# Substitutions in a nanobody designed against an acyl carrier protein

The target was an acyl carrier protein from Bacillaceae: MNRLEIEKKLQIAISNCLNVNIDFNQIGKEDNLFSLGLDSVQGIKLLVVIEEQFDIEFYDDEYSLENFKSIGSIINLIQSHVSSATPEI

The starting nanobody was: QVQLQESGGGLVQAGDSLRLSCTTSGSTDRIRLMGWFRQAPGEEREFGASISRGGHTIYADSVKGRFTISRDNAKNTVYLQMNSLKAEDTAVYYCAALTVYKENRGTVYFYWGQGTQVTVSS

Structure prediction before any mutation:
Amino acid sequence: MNRLEIEKKLQIAISNCLNVNIDFNQIGKEDNLFSLGLDSVQGIKLLVVIEEQFDIEFYDDEYSLENFKSIGSIINLIQSHVSSATPEI
Amino acid sequence: QVQLQESGGGLVQAGDSLRLSCTTSGSTDRIRLMGWFRQAPGEEREFGASISRGGHTIYADSVKGRFTISRDNAKNTVYLQMNSLKAEDTAVYYCAALTVYKENRGTVYFYWGQGTQVTVSS
């Protein structure tokens, strides 16, 4: 799965998780999602949604709400797992 | 459906330990993650600790090193061992089960317990 495919799938997952319509053209990849309305309850929900949608399990040291705070950091984490474990193309 | 039963809350002194329990029943095979959240008066409900189906744990920075989440799959029970309790740990503690419905595009649903009060006096 390439980076563009990861990004598109992630955007859908975030939109469903947060129950809001997010215009991802208006959000920088380094923008803090918690400043945009993600709380710690929704953050844990998003973690589970990502693991389910991408069929991955993050390592313990990756299990940080700080690592899940931006779109860019989440894409990087997903890409490292999908590329090394089970590429899907 | 998932049902959650919490126990173990109470009044303790600063420095004491307390162990919370959460027993699940019903459709537990859909549970992807179990967690403990807490809500102090006038605050938002905040994440405390979680344990995934695979056994991976996450802790909020405020409790890391003092709290331990664990599970007993034979009893469908998750525990929160709280050591070195502080006054700022005073809150209602909620157990949660995050379920995944693969037939519904991986929809994630929360099931919440009723909450148990933990009060830490100085």
């Amino acid at each position: 799965m390439n980076r563009l495919e990861i990004e598109k799938k992630l955007q859908i997952a975030i939109s469903n998780c947060l129950n809001v319509n997010i215009d991802f053209n208006q959000i920088g990849k380094e923008d803090n999602l918690f400043s945009l309305g993600l709380d710690s309850v929704q953050g844990i929900k998003l973690l589970v949604v990502i693991e389910e949608q991408f069929d991955i399990e993050f390592y313990d040291d990756e299990y940080s709400l700080e690592n899940f705070k931006s779109i860019g950091s989440i894409i990087n984490l997903i890409q490292s797992h999908v590329s090394s474990a089970t590429p899907e193309i | 459906q998932v049902q959650l039963q919490e126990s173990g809350g109470g009044l303790v002194q600063a420095g004491d330990s307390l162990r919370l329990s959460c027993t699940t029943s019903g459709s537990t095979d859909r549970i992807r993650l179990m967690g403990w959240f807490r809500q102090a008066p006038g605050e938002e409900r905040e994440f405390g600790a979680s344990i995934s189906r695979g056994g991976h744990t996450i802790y909020a920075d405020s409790v890391k090193g003092r709290f331990t989440i664990s599970r007993d799959n034979a009893k469908n029970t998750v525990y929160l061992q709280m050591n070195s309790l502080k006054a700022e740990d005073t809150a209602v503690y909620y157990c949660a089960a995050l379920t995944v419905y693969k037939e519904n595009r991986g929809t994630v649903y929360f099931y919440w317990g009723q909450g148990t009060q933990v009060t830490v006096s100085s």

The site centred on a helical face of the target, where Val41, Ile44, Val48 and Val49 offered a hydrophobic surface beside Lys45. Glu51 and Glu52 lay at one end, near a stretch bearing Glu57, Asp60 and Tyr63. The binder's framework, CDR1 and CDR3 covered the helical face, while CDR2 met the adjoining stretch.

All structures and binding outcomes were computed, not measured. Numbering is sequential along each chain, with no antibody scheme applied. Each trial was compared with the baseline, the best design up to that point.

## Trial 1: H56E + T57M + I58M + R105M

H56E + T57M + I58M + R105M was expected to leave the complex about as stable as before. In CDR2, Glu56 lost the histidine's hydrogen bonds to target Glu57 and Asp60 and placed a like charge near Asp60. Met58 may have compensated by extending its packing from target Tyr63 to Ile44, Leu47 and Ser64.

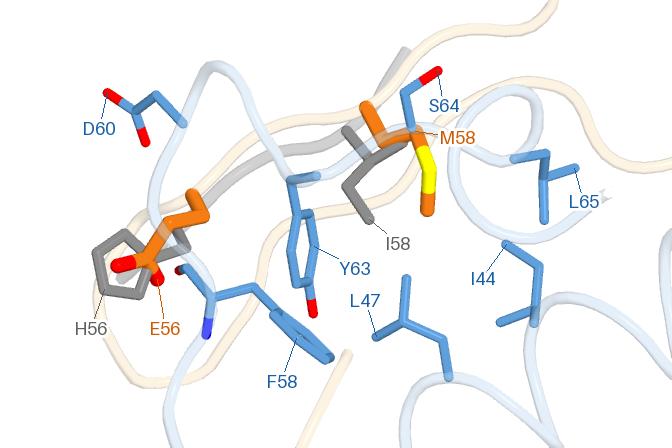
H56E + I58M near target Asp60 and Tyr63, with old side chains gray, new ones orange and target residues blue. Each close-up shows one of several predicted models, with close polar atoms joined by dashes; the text goes by what most predictions agree on, which may be fewer bonds.

## Trial 2: R32H + F110I

The predicted effect of R32H + F110I on binding was essentially null. In CDR1, His32 still packed against target Val48 and added a hydrogen bond to Glu51. In CDR3, the smaller Ile110 kept target Lys45 but lost Val41, possibly cancelling that gain.

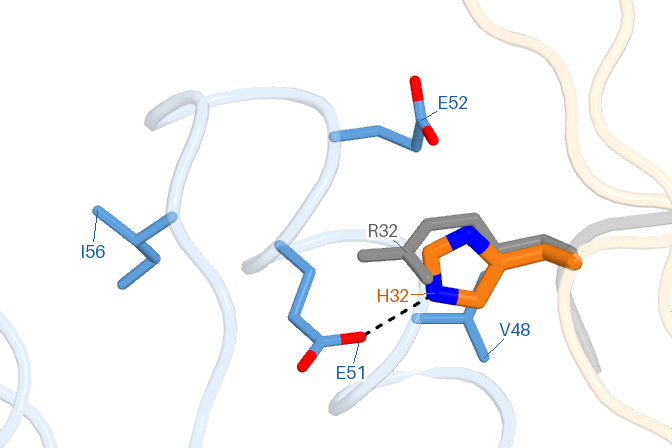
R32H beside target Val48 and Glu51.

## Trial 3: S52T + G54Y + L98Q + V108D

Introduced into this binder, S52T + G54Y + L98Q + V108D was a large predicted setback. Gln98 and Asp108 in CDR3 both made polar contacts with target Lys45, but lost packing on Ile44 and Val48, respectively. Placing polar groups over this hydrophobic face probably cost more than the binder gained from Thr52 on target Tyr63 and Tyr54 on target Glu51 and Glu57.

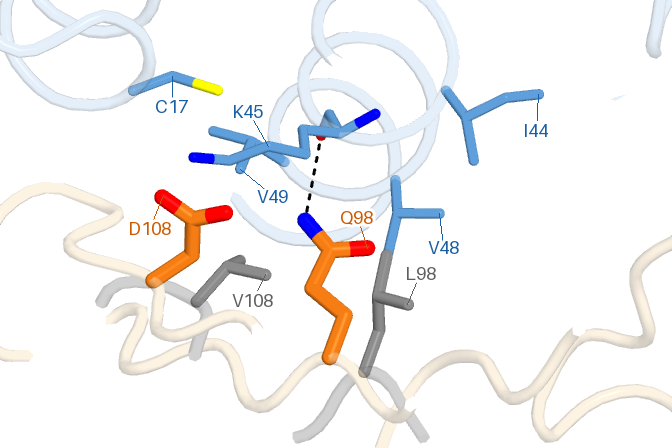
L98Q + V108D with target Ile44, Lys45, Val48 and Val49.

## Trial 4: T57S + F110W

T57S + F110W was expected to weaken the complex. Ser57 gave up only a marginal contact with target Asp60. Trp110 kept target Val41 but traded Lys45 for Ile44, and binder Leu33 lost target Val48, suggesting that the larger ring disturbed the surrounding fit.

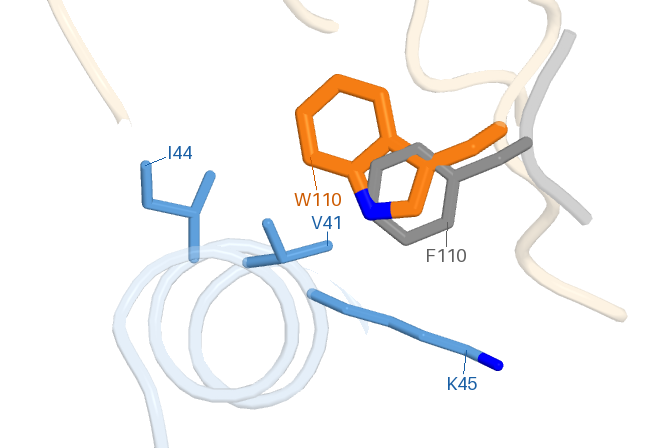
F110W with target Val41, Ile44 and Lys45.

## Trial 5: R32G + K102H + R105L + V108G

The computed effect of R32G + K102H + R105L + V108G was unfavorable. The glycines removed side chains that had covered target Val48 and Val49, and His102 lost the lysine's salt bridge to target Glu52. Leu105 reached target Lys9, Ile12 and Asn16, but these peripheral contacts apparently could not replace the central ones.

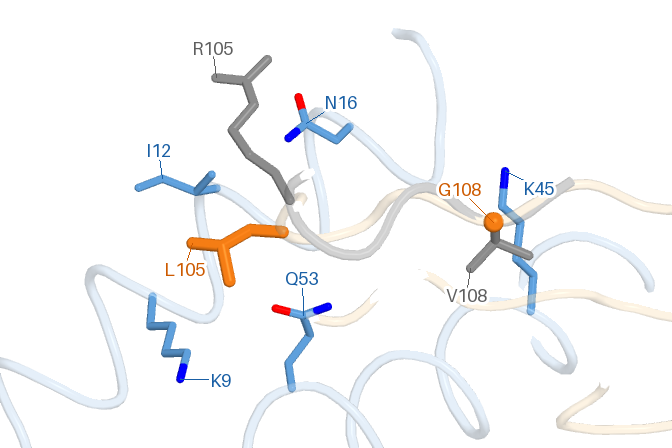
R105L + V108G near target Lys9, Ile12, Asn16 and Lys45, with the old binder laid onto the new pose.

## Trial 6: V100A + G106R

In the model, V100A + G106R was a neutral change for binding. Ala100 still packed on target Glu52. Arg106, replacing a CDR3 glycine that only grazed the target, packed on Glu52 and formed a salt bridge with Asp55, though the added contacts brought no evident benefit.

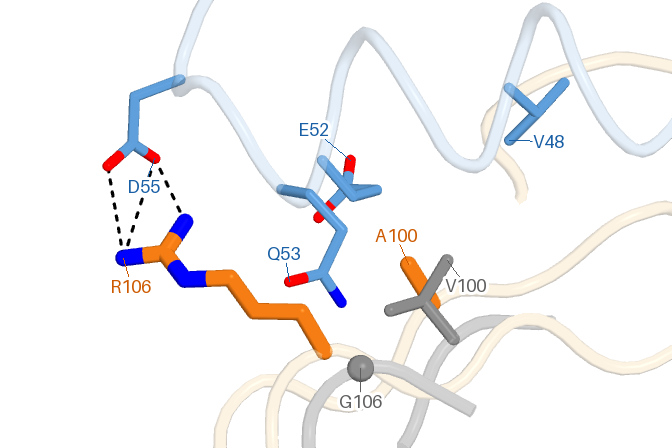
V100A + G106R near target Glu52 and Asp55.

## Trial 7: K102R + G106L

K102R + G106L was expected to strengthen the complex, and became the baseline. Arg102 preserved the salt bridge to target Glu52 and added a hydrogen bond to its backbone. Leu106 settled against target Cys17, Val49, Glu52 and Gln53, plausibly burying nonpolar surface that glycine had left open. Binder Val108 also gained a backbone hydrogen bond to target Lys45.

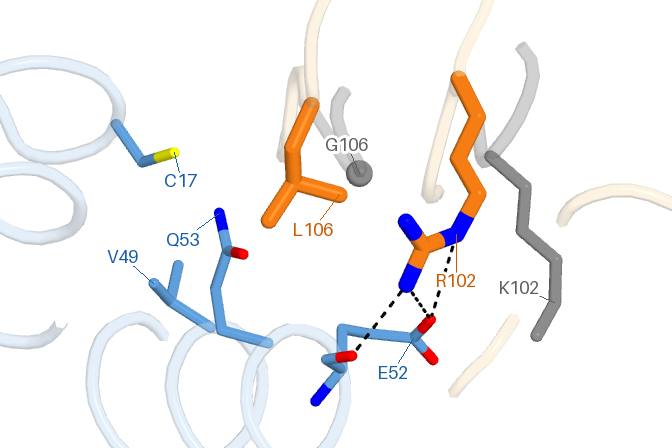
K102R + G106L with target Cys17, Val49, Glu52 and Gln53.

## Trial 8: R32G + S52K

For R32G + S52K, the predicted effect on binding was negligible. Removing Arg32 sacrificed packing on target Val48 and the salt bridges it now made to Glu51 and Glu52. Lys52 reached target Glu51 and the backbone of Phe58 from CDR2, so one positive charge may have stood in for another.

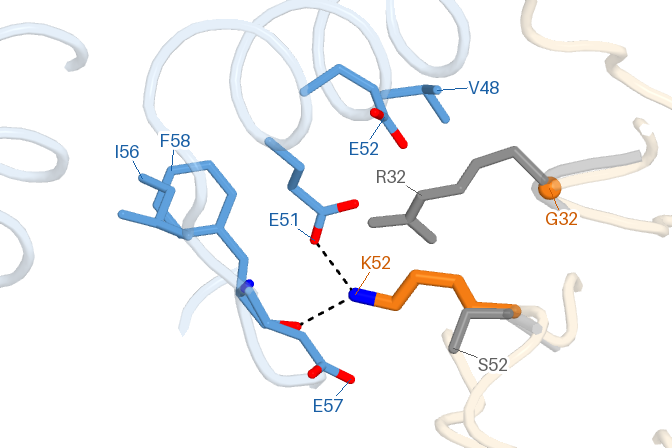
R32G + S52K near target Val48, Glu51, Glu52 and Phe58.

## Trial 9: H56I + I58L

Introduced into the baseline, H56I + I58L made little difference to modelled binding. Ile56 kept the histidine's contact with target Tyr59 and added Glu57, while Leu58 stayed on target Tyr63 and exchanged Leu47 for Asp60. Packing seemed to have been redistributed without being improved.

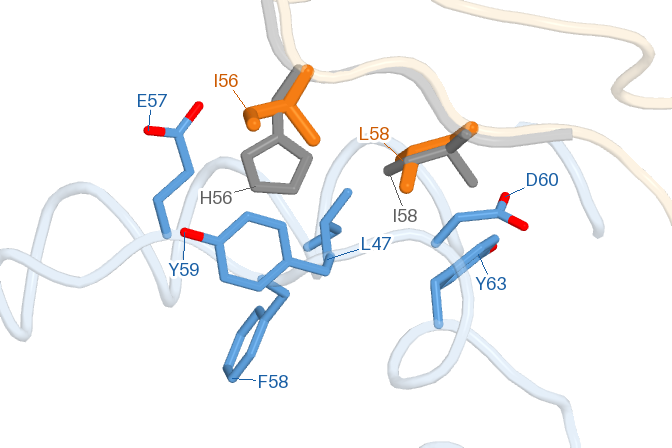
H56I + I58L near target Leu47, Glu57, Tyr59, Asp60 and Tyr63.

## Trial 10: R102L + L106V

R102L + L106V was expected to loosen the complex. Uncharged Leu102 lost both the salt bridge and the hydrogen bond to target Glu52 and made no stable contact in their place. The shorter Val106 no longer reached target Cys17. Either loss could have been responsible.

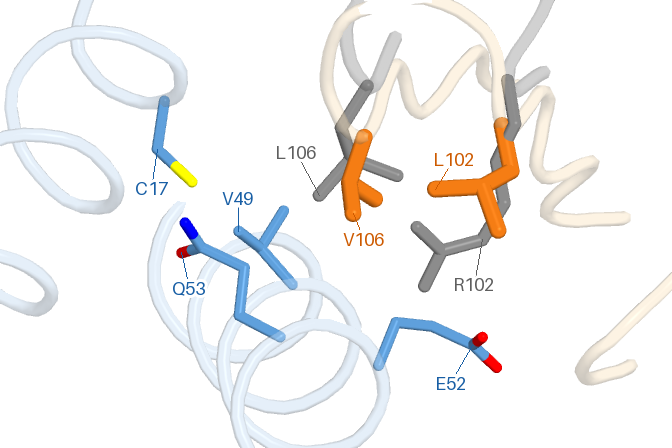
R102L + L106V with target Cys17, Val49 and Glu52.

## Trial 11: T57Y + R102K

The predicted effect of T57Y + R102K was favorable, and both substitutions were carried forward. Lys102 bound target Glu52 as arginine had, and Tyr57 only brushed target Tyr63, so their own contacts did not explain the gain. It may have come indirectly, as binder His56 regained hydrogen bonds to target Glu57 and Asp60. With lysine restored, Leu106 looked the likelier source of the gain in trial 7.

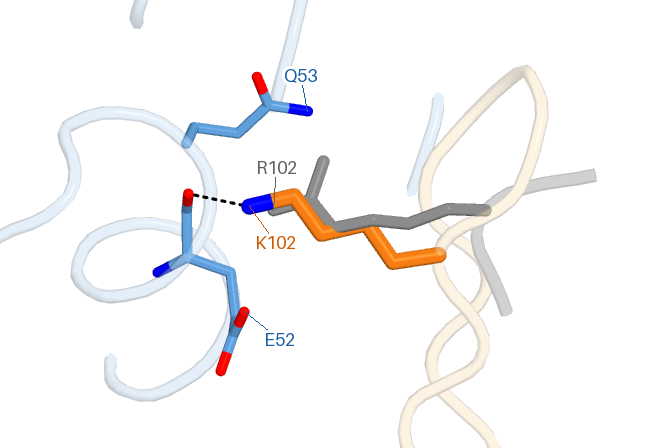
R102K beside target Glu52 and Gln53.

## Trial 12: S52N + G54R + H56I + I58L

In this binder, S52N + G54R + H56I + I58L was a predicted improvement and became the baseline. Asn52 hydrogen-bonded to target Tyr63, which serine had hardly touched. Where glycine had made no stable contact, Arg54 formed a salt bridge with target Glu51, packed on Glu57 and hydrogen-bonded to the Phe58 backbone. Ile56 and Leu58 both packed on target Tyr63, although the histidine's hydrogen bonds were lost. That pair had been neutral on an earlier baseline, which pointed to Asn52 and Arg54 without separating them.

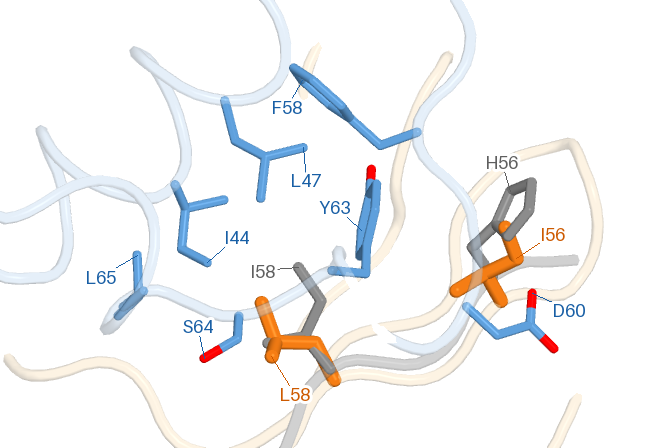
H56I + I58L near target Asp60 and Tyr63.

## Trial 13: R32L + L98F

R32L + L98F was expected to weaken the complex severely. Leu32 packed on target Val48 and Glu52 but gave up the salt bridge to the latter. Phe98 lost target Val48, and binder Leu106 lost target Cys17 and Val49. The ring may have been too bulky for this central position, displacing the rest of CDR3.

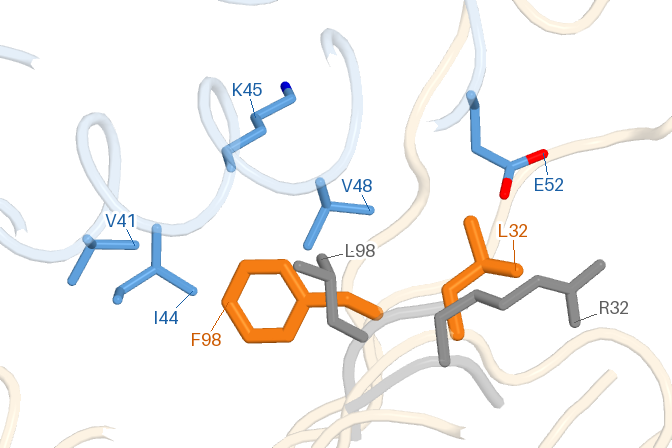
R32L + L98F with target Ile44, Lys45, Val48 and Glu52.

## Trial 14: N52S + R54Y + K102P + F110Y

The computed effect of N52S + R54Y + K102P + F110Y was strongly unfavorable. Ser52 lost the hydrogen bond to target Tyr63, Tyr54 retained only packing on target Glu57, and Pro102 let go of target Glu52. Tyr110 exchanged packing on target Ile44 for a hydrogen bond to the Val41 backbone. Losing the salt bridges to both target glutamates, Glu51 and Glu52, at these positions was a likely cause.

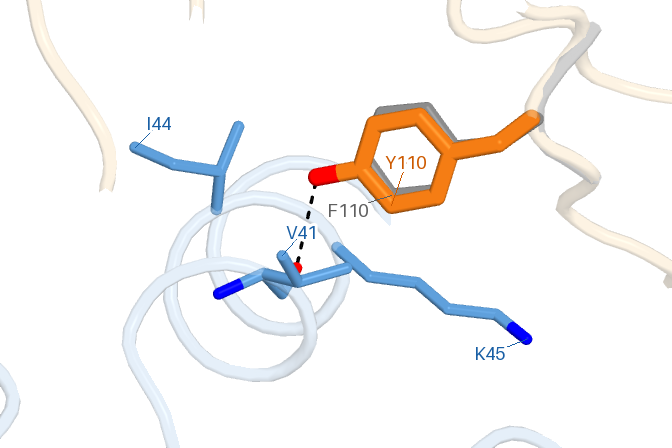
F110Y with target Val41, Ile44 and Lys45.

## Trial 15: V100A + F110Y

Introduced together, V100A + F110Y amounted to a neutral change in predicted binding. Ala100 again stayed on target Glu52. Tyr110 hydrogen-bonded to the backbone of target Val41 and packed on Val41 and Lys45, leaving Ile44. Its tolerance here suggested that the other substitutions had driven the decline in trial 14.

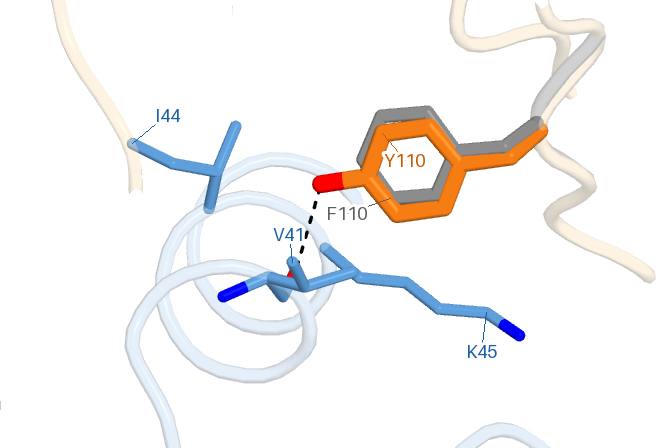
F110Y beside target Val41 and Lys45.

## Trial 16: I56H + L106V

I56H + L106V was expected to destabilize the complex substantially. His56 kept target Asp60 but lost Tyr63, and Val106 lost target Cys17 and Val49. Binder Arg54 and Val108 also lost hydrogen bonds. Valine at 106 had now twice accompanied a decline, consistent with a need for leucine's reach, although it was never tested alone.

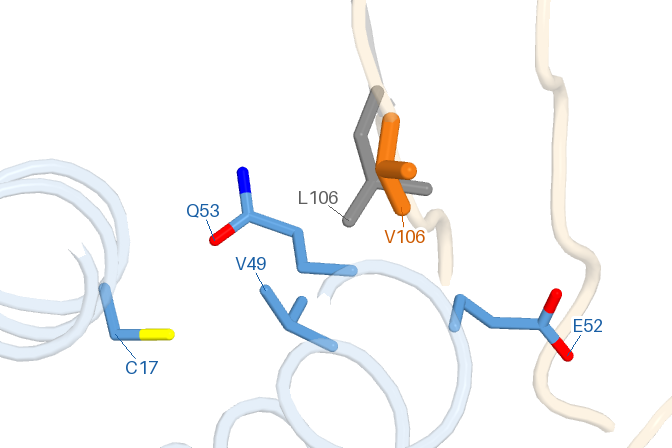
L106V with target Cys17, Val49, Glu52 and Gln53.

## The resulting design and the target's preferences

The best design came from trial 12 and differed from the start by S52N + G54R + H56I + T57Y + I58L + G106L. It was predicted to bind far better than the starting nanobody, with a confidently modelled interface.

Its sequence was: QVQLQESGGGLVQAGDSLRLSCTTSGSTDRIRLMGWFRQAPGEEREFGASINRRGIYLYADSVKGRFTISRDNAKNTVYLQMNSLKAEDTAVYYCAALTVYKENRLTVYFYWGQGTQVTVSS

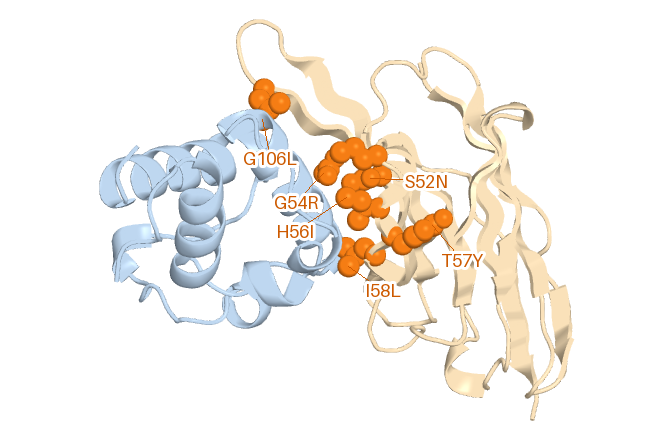
The final complex, with the target pale blue, the binder pale orange and side chains that differ from the start as orange spheres.

The predictions favored nonpolar cover of target Val41, Ile44, Val48 and Val49, supplied by binder Leu33, Phe37, Phe47, Leu98, Val108, Phe110 and Trp112, with Leu106 extending it to target Cys17. At the acidic edge, they favored long cationic side chains: binder Arg54 for target Glu51, and lysine or arginine at binder position 102 for target Glu52. Target Tyr63 was well served by a hydrogen bond from binder Asn52 and aliphatic packing from binder positions 56 and 58. Binder position 100 tolerated alanine, and 110 tolerated tyrosine.

Although every trial combined substitutions, the predictions argued against glutamine or phenylalanine at binder position 98, aspartate or glycine at 108, tryptophan at 110, valine at 106, tyrosine at 54 and loss of the positive charge at 102.